A tryptophan on one of the target's strands is the landmark of this site, with other aromatic rings and a string of acidic side chains nearby. The target is a bacterial cupin type-2 domain-containing protein, and the binder is an 82-residue helical minibinder.

Target sequence: MHTRNLLNDIPSPLPTELFQDLVSTNHLWIERILSHGHQTAPGEWYDQDEHEWILVVQGEANLLFVDPQTQAQQSVQLGPGDHINIPARQKHRVEWTHPDMTTVWLCVFY

Starting binder: GEEEVEALREELVPMLDELADSESSEIRKKRLQVRKAFRAAFREYIAERAAYRAAGEEFDYSGIRNQLIEFINQAKELLAQQ

The predicted pose of the binder on its target:
Amino acid sequence: MHTRNLLNDIPSPLPTELFQDLVSTNHLWIERILSHGHQTAPGEWYDQDEHEWILVVQGEANLLFVDPQTQAQQSVQLGPGDHINIPARQKHRVEWTHPDMTTVWLCVFY
Amino acid sequence: GEEEVEALREELVPMLDELADSESSEIRKKRLQVRKAFRAAFREYIAERAAYRAAGEEFDYSGIRNQLIEFINQAKELLAQQ
Repeated sequence: MHTRNLLNDIPSPLPTELFQDLVSTNHLWIERILSHGHQTAPGEWYDQDEHEWILVVQGEANLLFVDPQTQAQQSVQLGPGDHINIPARQKHRVEWTHPDMTTVWLCVFY
Repeated sequence: GEEEVEALREELVPMLDELADSESSEIRKKRLQVRKAFRAAFREYIAERAAYRAAGEEFDYSGIRNQLIEFINQAKELLAQQ
């Protein structure tokens, strides 16, 4: 048994988002995601089959959601310790991540 | 195009979900390998599609289509073994 630290082994520079598989089972999946000023490309949305629970461990980010009934968009700001559960098939995108620091996300897909 | 990719994803996901509960540990392990490959392929597809759209170019869906068909074939083979 050994421990790992989500805040270790962060590359610099970080030209694209970095996805690291931490745990994979038949029923859930855990990743570390690293962002540094990266955002979802204009006009693109995630519309995934899994529920996704997200915790921001370090940094700052905005997520943008679309209400499927009204089409209204909602921006949600996340800083260290903030978490949100994104239901399956909920359209969302990374609107913004801090350009001057690395945002460290812990994501659970289920 | 995009509609065909979505239809293939909708075919694949339920098969992978069924295989997650297989009584065979070997089938569950192989199913996990397919699901990991699928997730990686789909992320690459979204990023590449976005780059083509930003450049105003038409995206060639044949790559992701062929990958999804291969994943579907693998899932079908595993379903037949359980």

The binder's second helix makes most of the starting contacts, laying Arg35 and Arg39 against that tryptophan, Trp29, while its first helix reaches the target loop around Asp49. All structures here are models, and every shift in binding is a prediction rather than a measurement. Each trial makes one change to the baseline, meaning the best design so far.

## Trial 1: R49K

With R49K, predicted binding is essentially unchanged. Binder Arg49, on helix 2, forms a salt bridge with Glu44 in a target loop, and lysine keeps it. Either positive side chain seems adequate, and a few new contacts nearby bring no clear benefit, so the baseline keeps arginine.

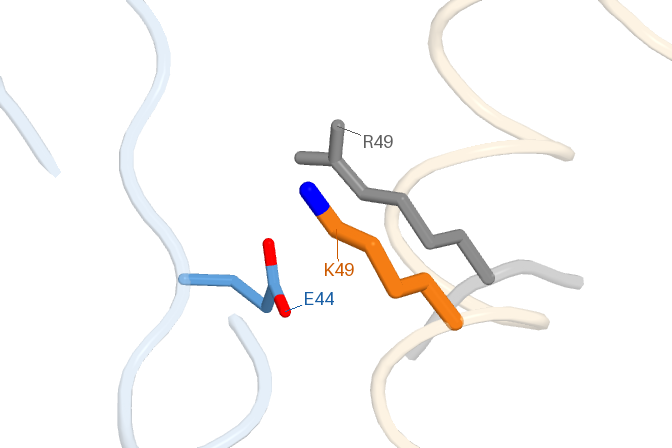
R49K beside target Glu44, with the old side chain gray, the new one orange and target residues blue. Here and below, any dashes link polar atoms that lie close in one sampled model; the description keeps to bonds found in a majority of the models.

## Trial 2: F42K

F42K is predicted to boost binding and joins the baseline. The phenylalanine on helix 2 has no consistent partner, whereas lysine forms a salt bridge with target Glu50. The gain probably comes from putting a positive charge within reach of an acidic loop.

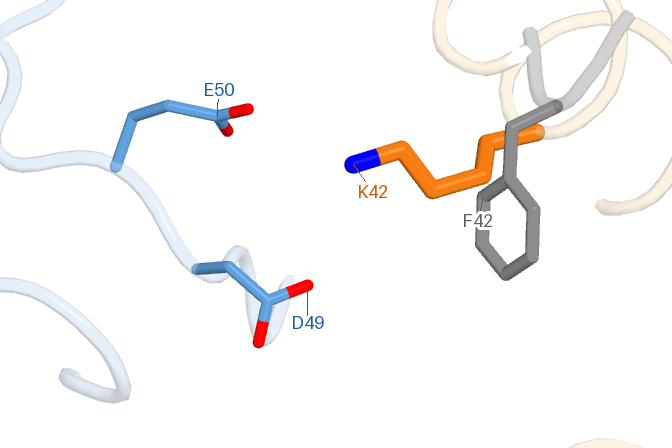
F42K with target Asp49 and Glu50.

## Trial 3: R53N

R53N leaves predicted affinity about level and is not kept. Binder Arg53, further along helix 2, pairs with target Glu44, which the shorter, neutral asparagine only grazes. That salt bridge looks dispensable, perhaps because binder Arg49 already engages the same glutamate.

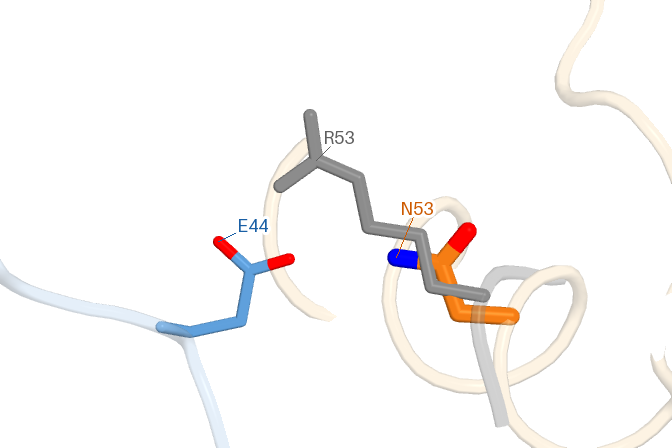
R53N with target Glu44.

## Trial 4: K36L

Predicted binding is reduced by K36L, so lysine stays. From helix 2, Lys36 forms a salt bridge with target Asp21 and rests against target Trp29. Leucine gives up both for a contact with target Ser24, apparently a poor exchange for a charge pair.

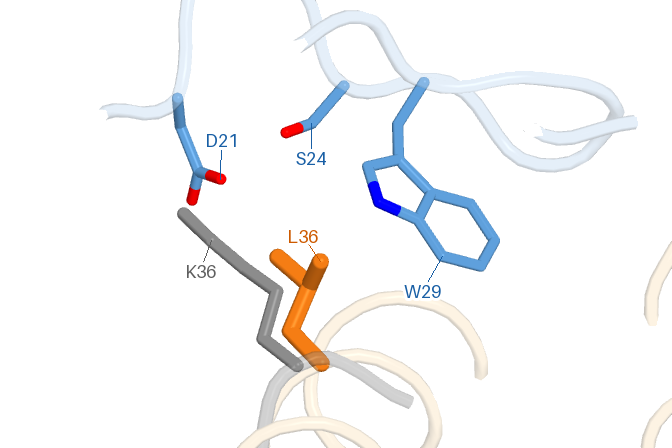
K36L with target Asp21, Ser24 and Trp29.

## Trial 5: R39F

Predicted affinity rises sharply with R39F, which is carried forward. Arginine at this helix 2 position touches target Trp29 and pairs with Glu31. Phenylalanine loses the salt bridge but nestles against the target's Trp29, Gln48 and Phe109, suggesting that this partly aromatic patch rewards nonpolar packing more than charge.

Other contacts shift too and may contribute: binder Ser25 and Lys36 gain hydrogen bonds to target Asn26 and Ser24, respectively.

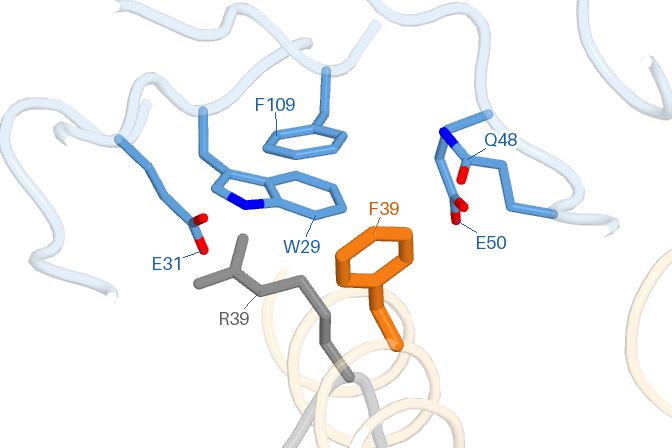
R39F among target Trp29, Glu31, Gln48, Glu50 and Phe109.

## Trial 6: R9Q

R9Q is computed to be strongly unfavorable and is dropped. Binder Arg9, on helix 1, lies against target Asp49 and forms a salt bridge with it, despite the like charge of target Arg89 nearby. Glutamine makes no lasting contact. The attraction to Asp49 seems to be worth much more than any relief from repulsion.

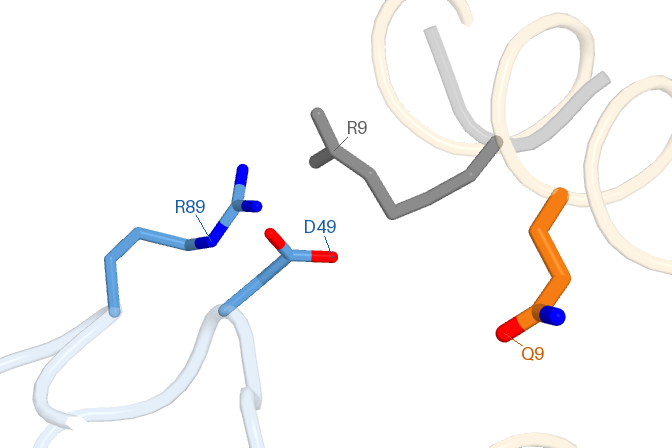
R9Q with target Asp49 and Arg89.

## Trial 7: R35E

R35E is predicted to diminish binding severely, and the baseline stands. Binder Arg35, on helix 2, contacts target Trp29 and forms a salt bridge with Glu50. The glutamate variant cannot be placed reliably, so its contacts are unknown, but putting an acid beside Glu50 is a plausible cause.

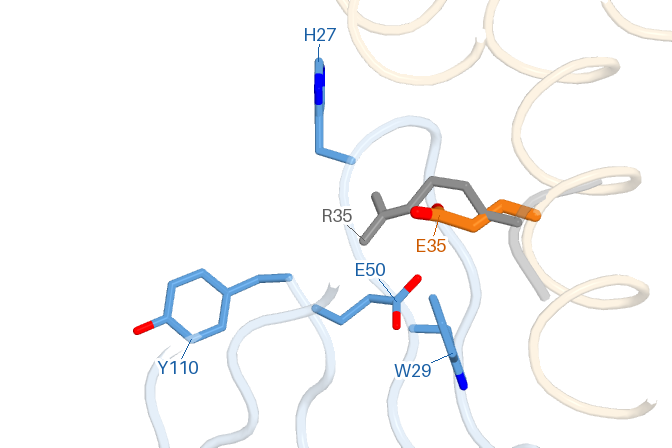
R35E laid onto the earlier design's pose, with target His27, Trp29, Glu50 and Tyr110.

## Trial 8: R35W

With R35W, predicted affinity falls steeply, so arginine remains. Tryptophan still meets the target's Trp29 and Glu50, hydrogen bonds to the latter and also reaches Asp49. It cannot form a salt bridge, however, and binder Ser25 and Phe39 lose their contacts with target Asn26 and Gln48. A bulky neutral ring appears to be no substitute for a flexible cation here.

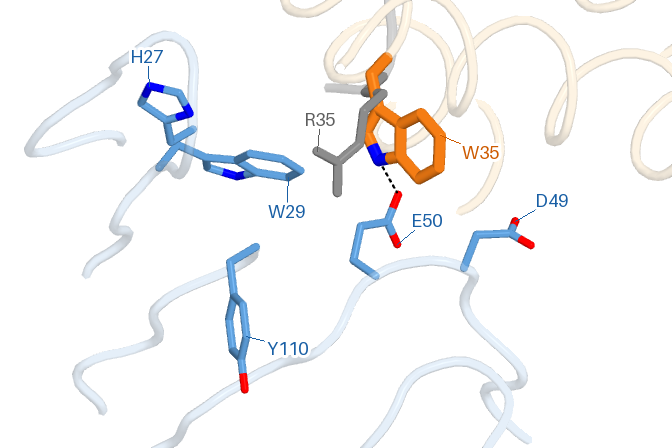
R35W with target His27, Trp29, Asp49, Glu50 and Tyr110.

## Trial 9: K36L

K36L, now on the baseline containing Phe39, greatly reduces predicted binding and is discarded. Leucine holds on to target Trp29 but loses both the salt bridge to Asp21 and the hydrogen bond to Ser24. Lysine lacked that hydrogen bond in trial 4, which may explain the larger penalty this time.

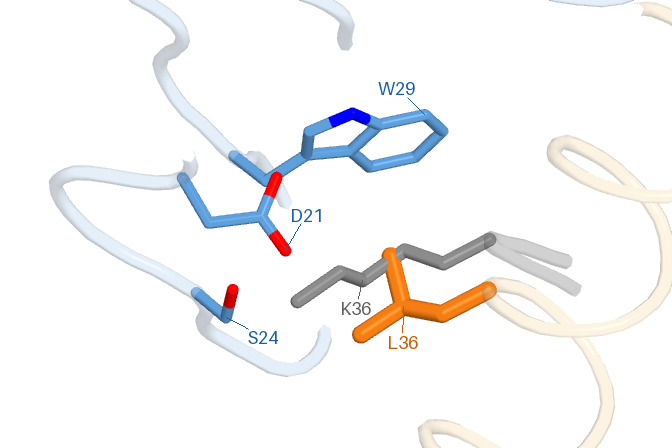
K36L beside target Asp21, Ser24 and Trp29.

## Trial 10: F38K

Predicted binding is improved by F38K, and the baseline takes it on. Phenylalanine on helix 2 merely brushes target Asp49, while lysine forms salt bridges with both Asp49 and Glu50. As at binder position 42, a cation seems to suit this loop better than an underused ring.

The neighbors rearrange as well. Binder Arg35 leaves target Glu50 and hydrogen bonds to the backbone of Tyr110, while binder Phe39 and Lys42 pick up target Tyr46.

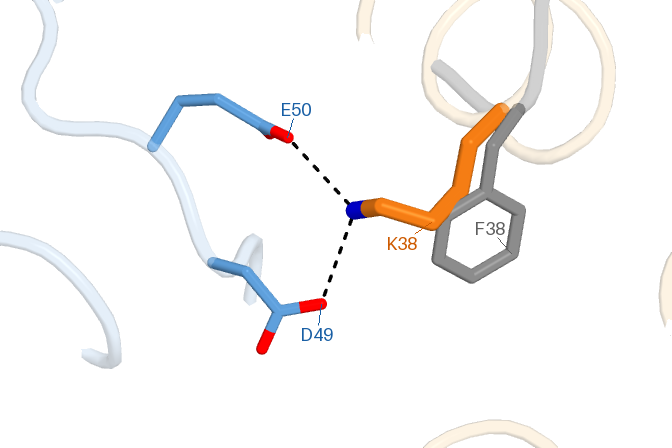
F38K with target Asp49 and Glu50.

## Trial 11: A47V

A47V is computed to be highly unfavorable, so alanine stays. Binder Ala47, on helix 2, makes only glancing contact with target Ala41, and valine finds no stable partner. Binder Arg9 and Lys42 lose some packing elsewhere, but the local contacts do not explain a penalty this large.

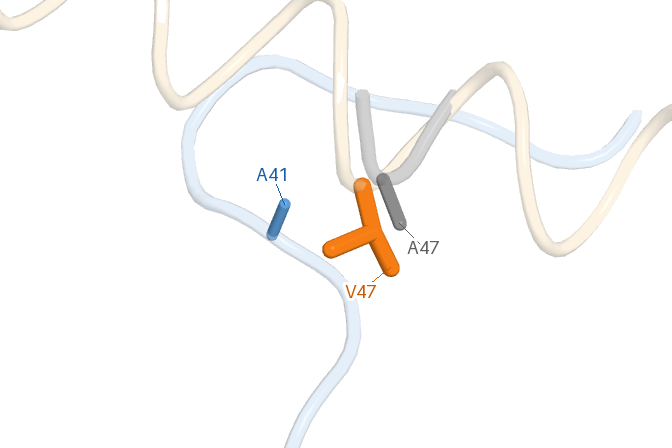
A47V with target Ala41.

## Trial 12: F39I

F39I makes no appreciable difference to predicted binding, and phenylalanine is retained. Isoleucine preserves the contacts with the target's Trp29, Gln48 and Phe109, trading Tyr46 for Glu50. This suggests that the position needs hydrophobic bulk, which does not have to be aromatic.

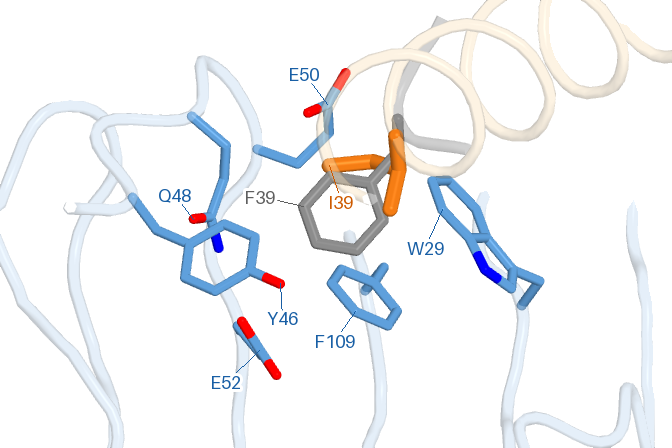
F39I among target Trp29, Tyr46, Gln48, Glu50 and Phe109.

## Trial 13: F39R

Predicted affinity falls with the reversion F39R, which is not adopted. Arginine looks well connected, lying against the target's Trp29, Tyr46 and Phe109, hydrogen bonding to Gln48 and pairing with Glu52. Those polar contacts may not repay the cost of stripping water from a charged group among the rings.

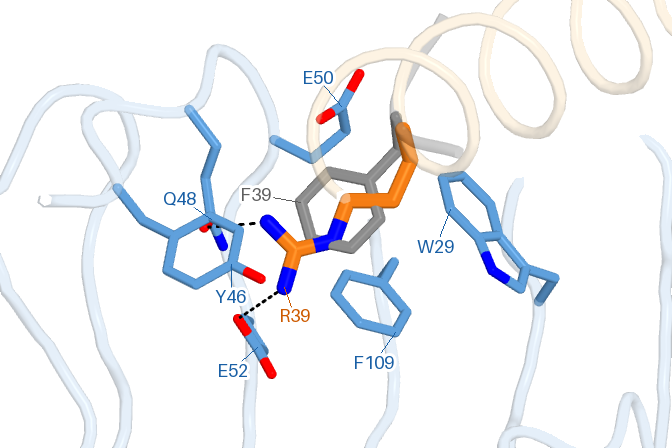
F39R among target Trp29, Tyr46, Gln48, Glu52 and Phe109.

## Trial 14: R35Y

R35Y sharply reduces predicted binding and is set aside. In this baseline, binder Arg35 leans on target Trp29 and hydrogen bonds to the Tyr110 backbone. The tyrosine variant yields no trustworthy arrangement to inspect, though the result fits a need for arginine's reach and charge.

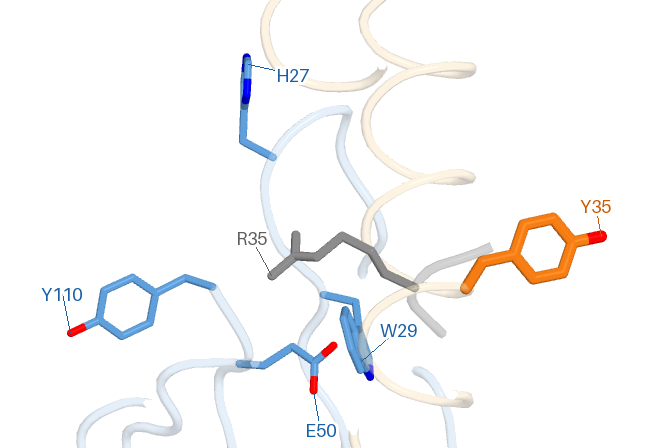
R35Y laid onto the earlier design's pose, with target His27, Trp29, Glu50 and Tyr110.

## Trial 15: I46E

I46E is predicted to diminish binding, so isoleucine remains. From helix 2, Ile46 sits against target Glu44 and Tyr46. Glutamate hardly reaches that tyrosine, and binder Phe39, Lys42 and Arg43 also lose touch with it. An acid probably both packs poorly on the ring and is unwelcome beside an acidic loop.

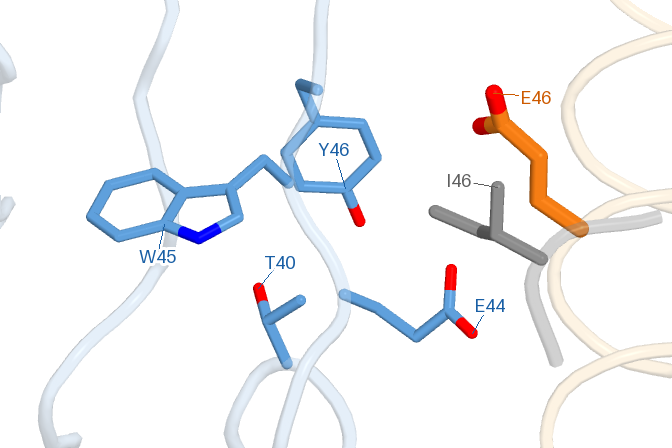
I46E with target Thr40, Glu44, Trp45 and Tyr46.

## Trial 16: K36W

Predicted affinity falls a long way with K36W, leaving the baseline as it is. Tryptophan maintains contact with target Trp29 but replaces neither of lysine's polar links, to Asp21 and Ser24. As with leucine, hydrophobic surface does not seem to make up for the missing amino group.

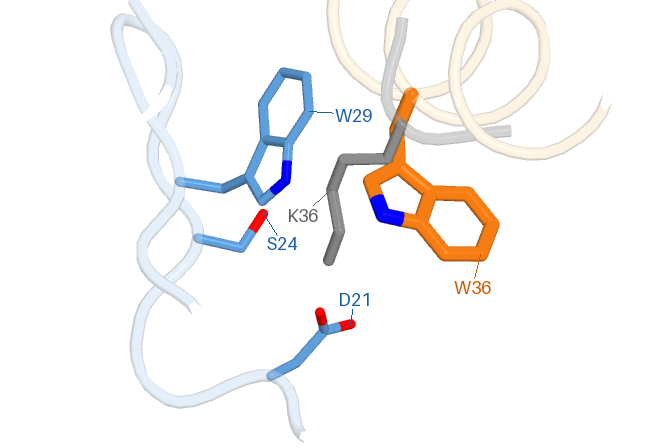
K36W with target Asp21, Ser24 and Trp29.

## Trial 17: A47L

A47L is computed to be very unfavorable and is not kept. Alanine's faint contact with target Ala41 disappears, leucine gains no steady one, and the binder shifts on the target. Binder Arg35 loses target Tyr110, and binder Phe39 loses target Tyr46. Together with valine, this hints that the position must stay small, although no specific clash is evident.

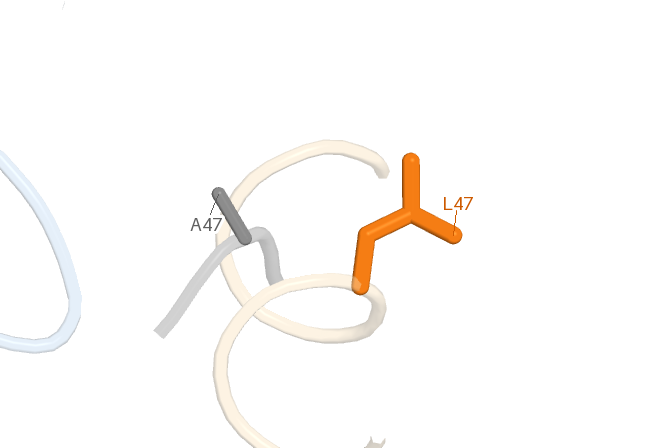
A47L with the old binder laid onto the new pose and no target residue close enough to draw.

## Trial 18: K36L

On the baseline that now includes Lys38, K36L greatly diminishes predicted binding, and lysine stays. The change removes the side chain that engages target Asp21, Ser24 and Trp29, and no dependable placement emerges for the variant. The added charge at binder position 38 apparently cannot compensate.

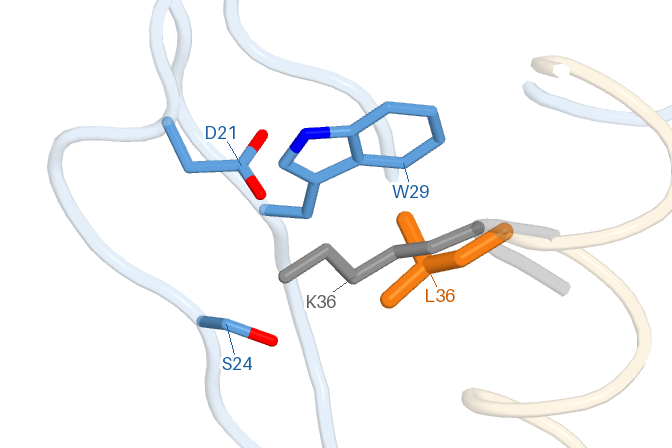
K36L near target Asp21, Ser24 and Trp29.

## Trial 19: F39D

Predicted binding is heavily reduced by F39D, so phenylalanine is kept. Of the ring's target partners, Trp29, Tyr46, Gln48 and Phe109, aspartate retains only Trp29. It also brings a negative charge close to target Glu31 and Glu50, so repulsion likely compounds the lost packing.

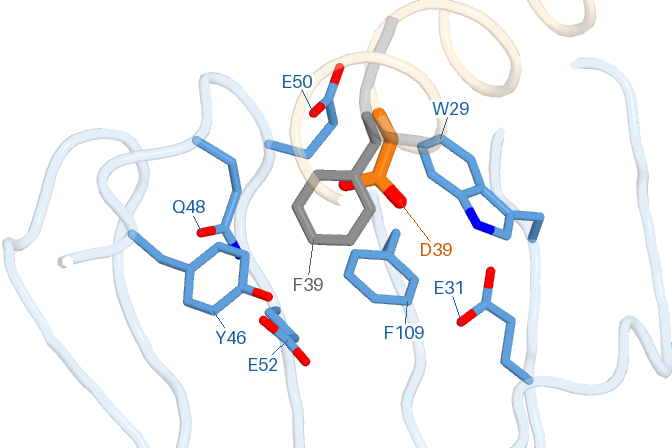
F39D among target Trp29, Glu31, Tyr46, Gln48, Glu50 and Phe109.

## What the predictions favor

The best design carries F38K, R39F and F42K. Its predicted binding is greatly improved over the start, and its interface is modelled with confidence.

Final binder: GEEEVEALREELVPMLDELADSESSEIRKKRLQVRKAKFAAKREYIAERAAYRAAGEEFDYSGIRNQLIEFINQAKELLAQQ

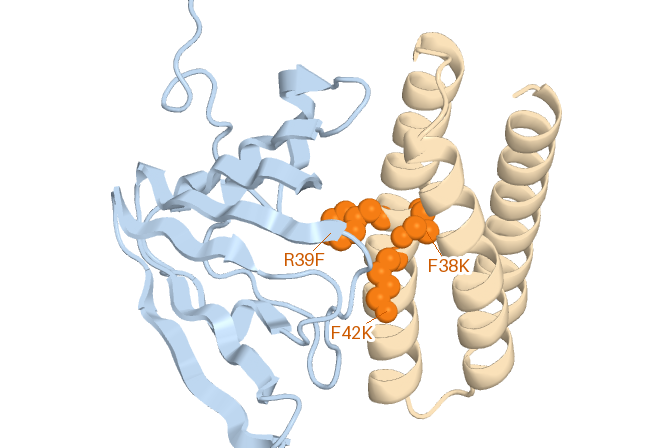
The final complex, with the target pale blue, the binder pale orange and side chains that differ from the start as orange spheres.

The predictions favor a hydrophobic center flanked by positive charge. Binder position 39 does best with phenylalanine or isoleucine against target Trp29 and Phe109, and binder Ile46 extends the packing to target Tyr46.

Around that center, the models favor keeping binder Arg9 for target Asp49, Arg35 for target Trp29 and the Tyr110 backbone, and Lys36 for target Asp21 and Ser24. Lysine is preferred to phenylalanine at binder positions 38 and 42. In the final model, the former pairs with target Asp49 and Glu50, while the latter rests on Tyr46. The edge near target Glu44 is more forgiving, accepting lysine at binder position 49 or asparagine at 53.

The changes to avoid, by these predictions, are acids at binder positions 35, 39 and 46, neutral replacements for the cations at 9, 35 and 36, and larger side chains such as valine or leucine at 47.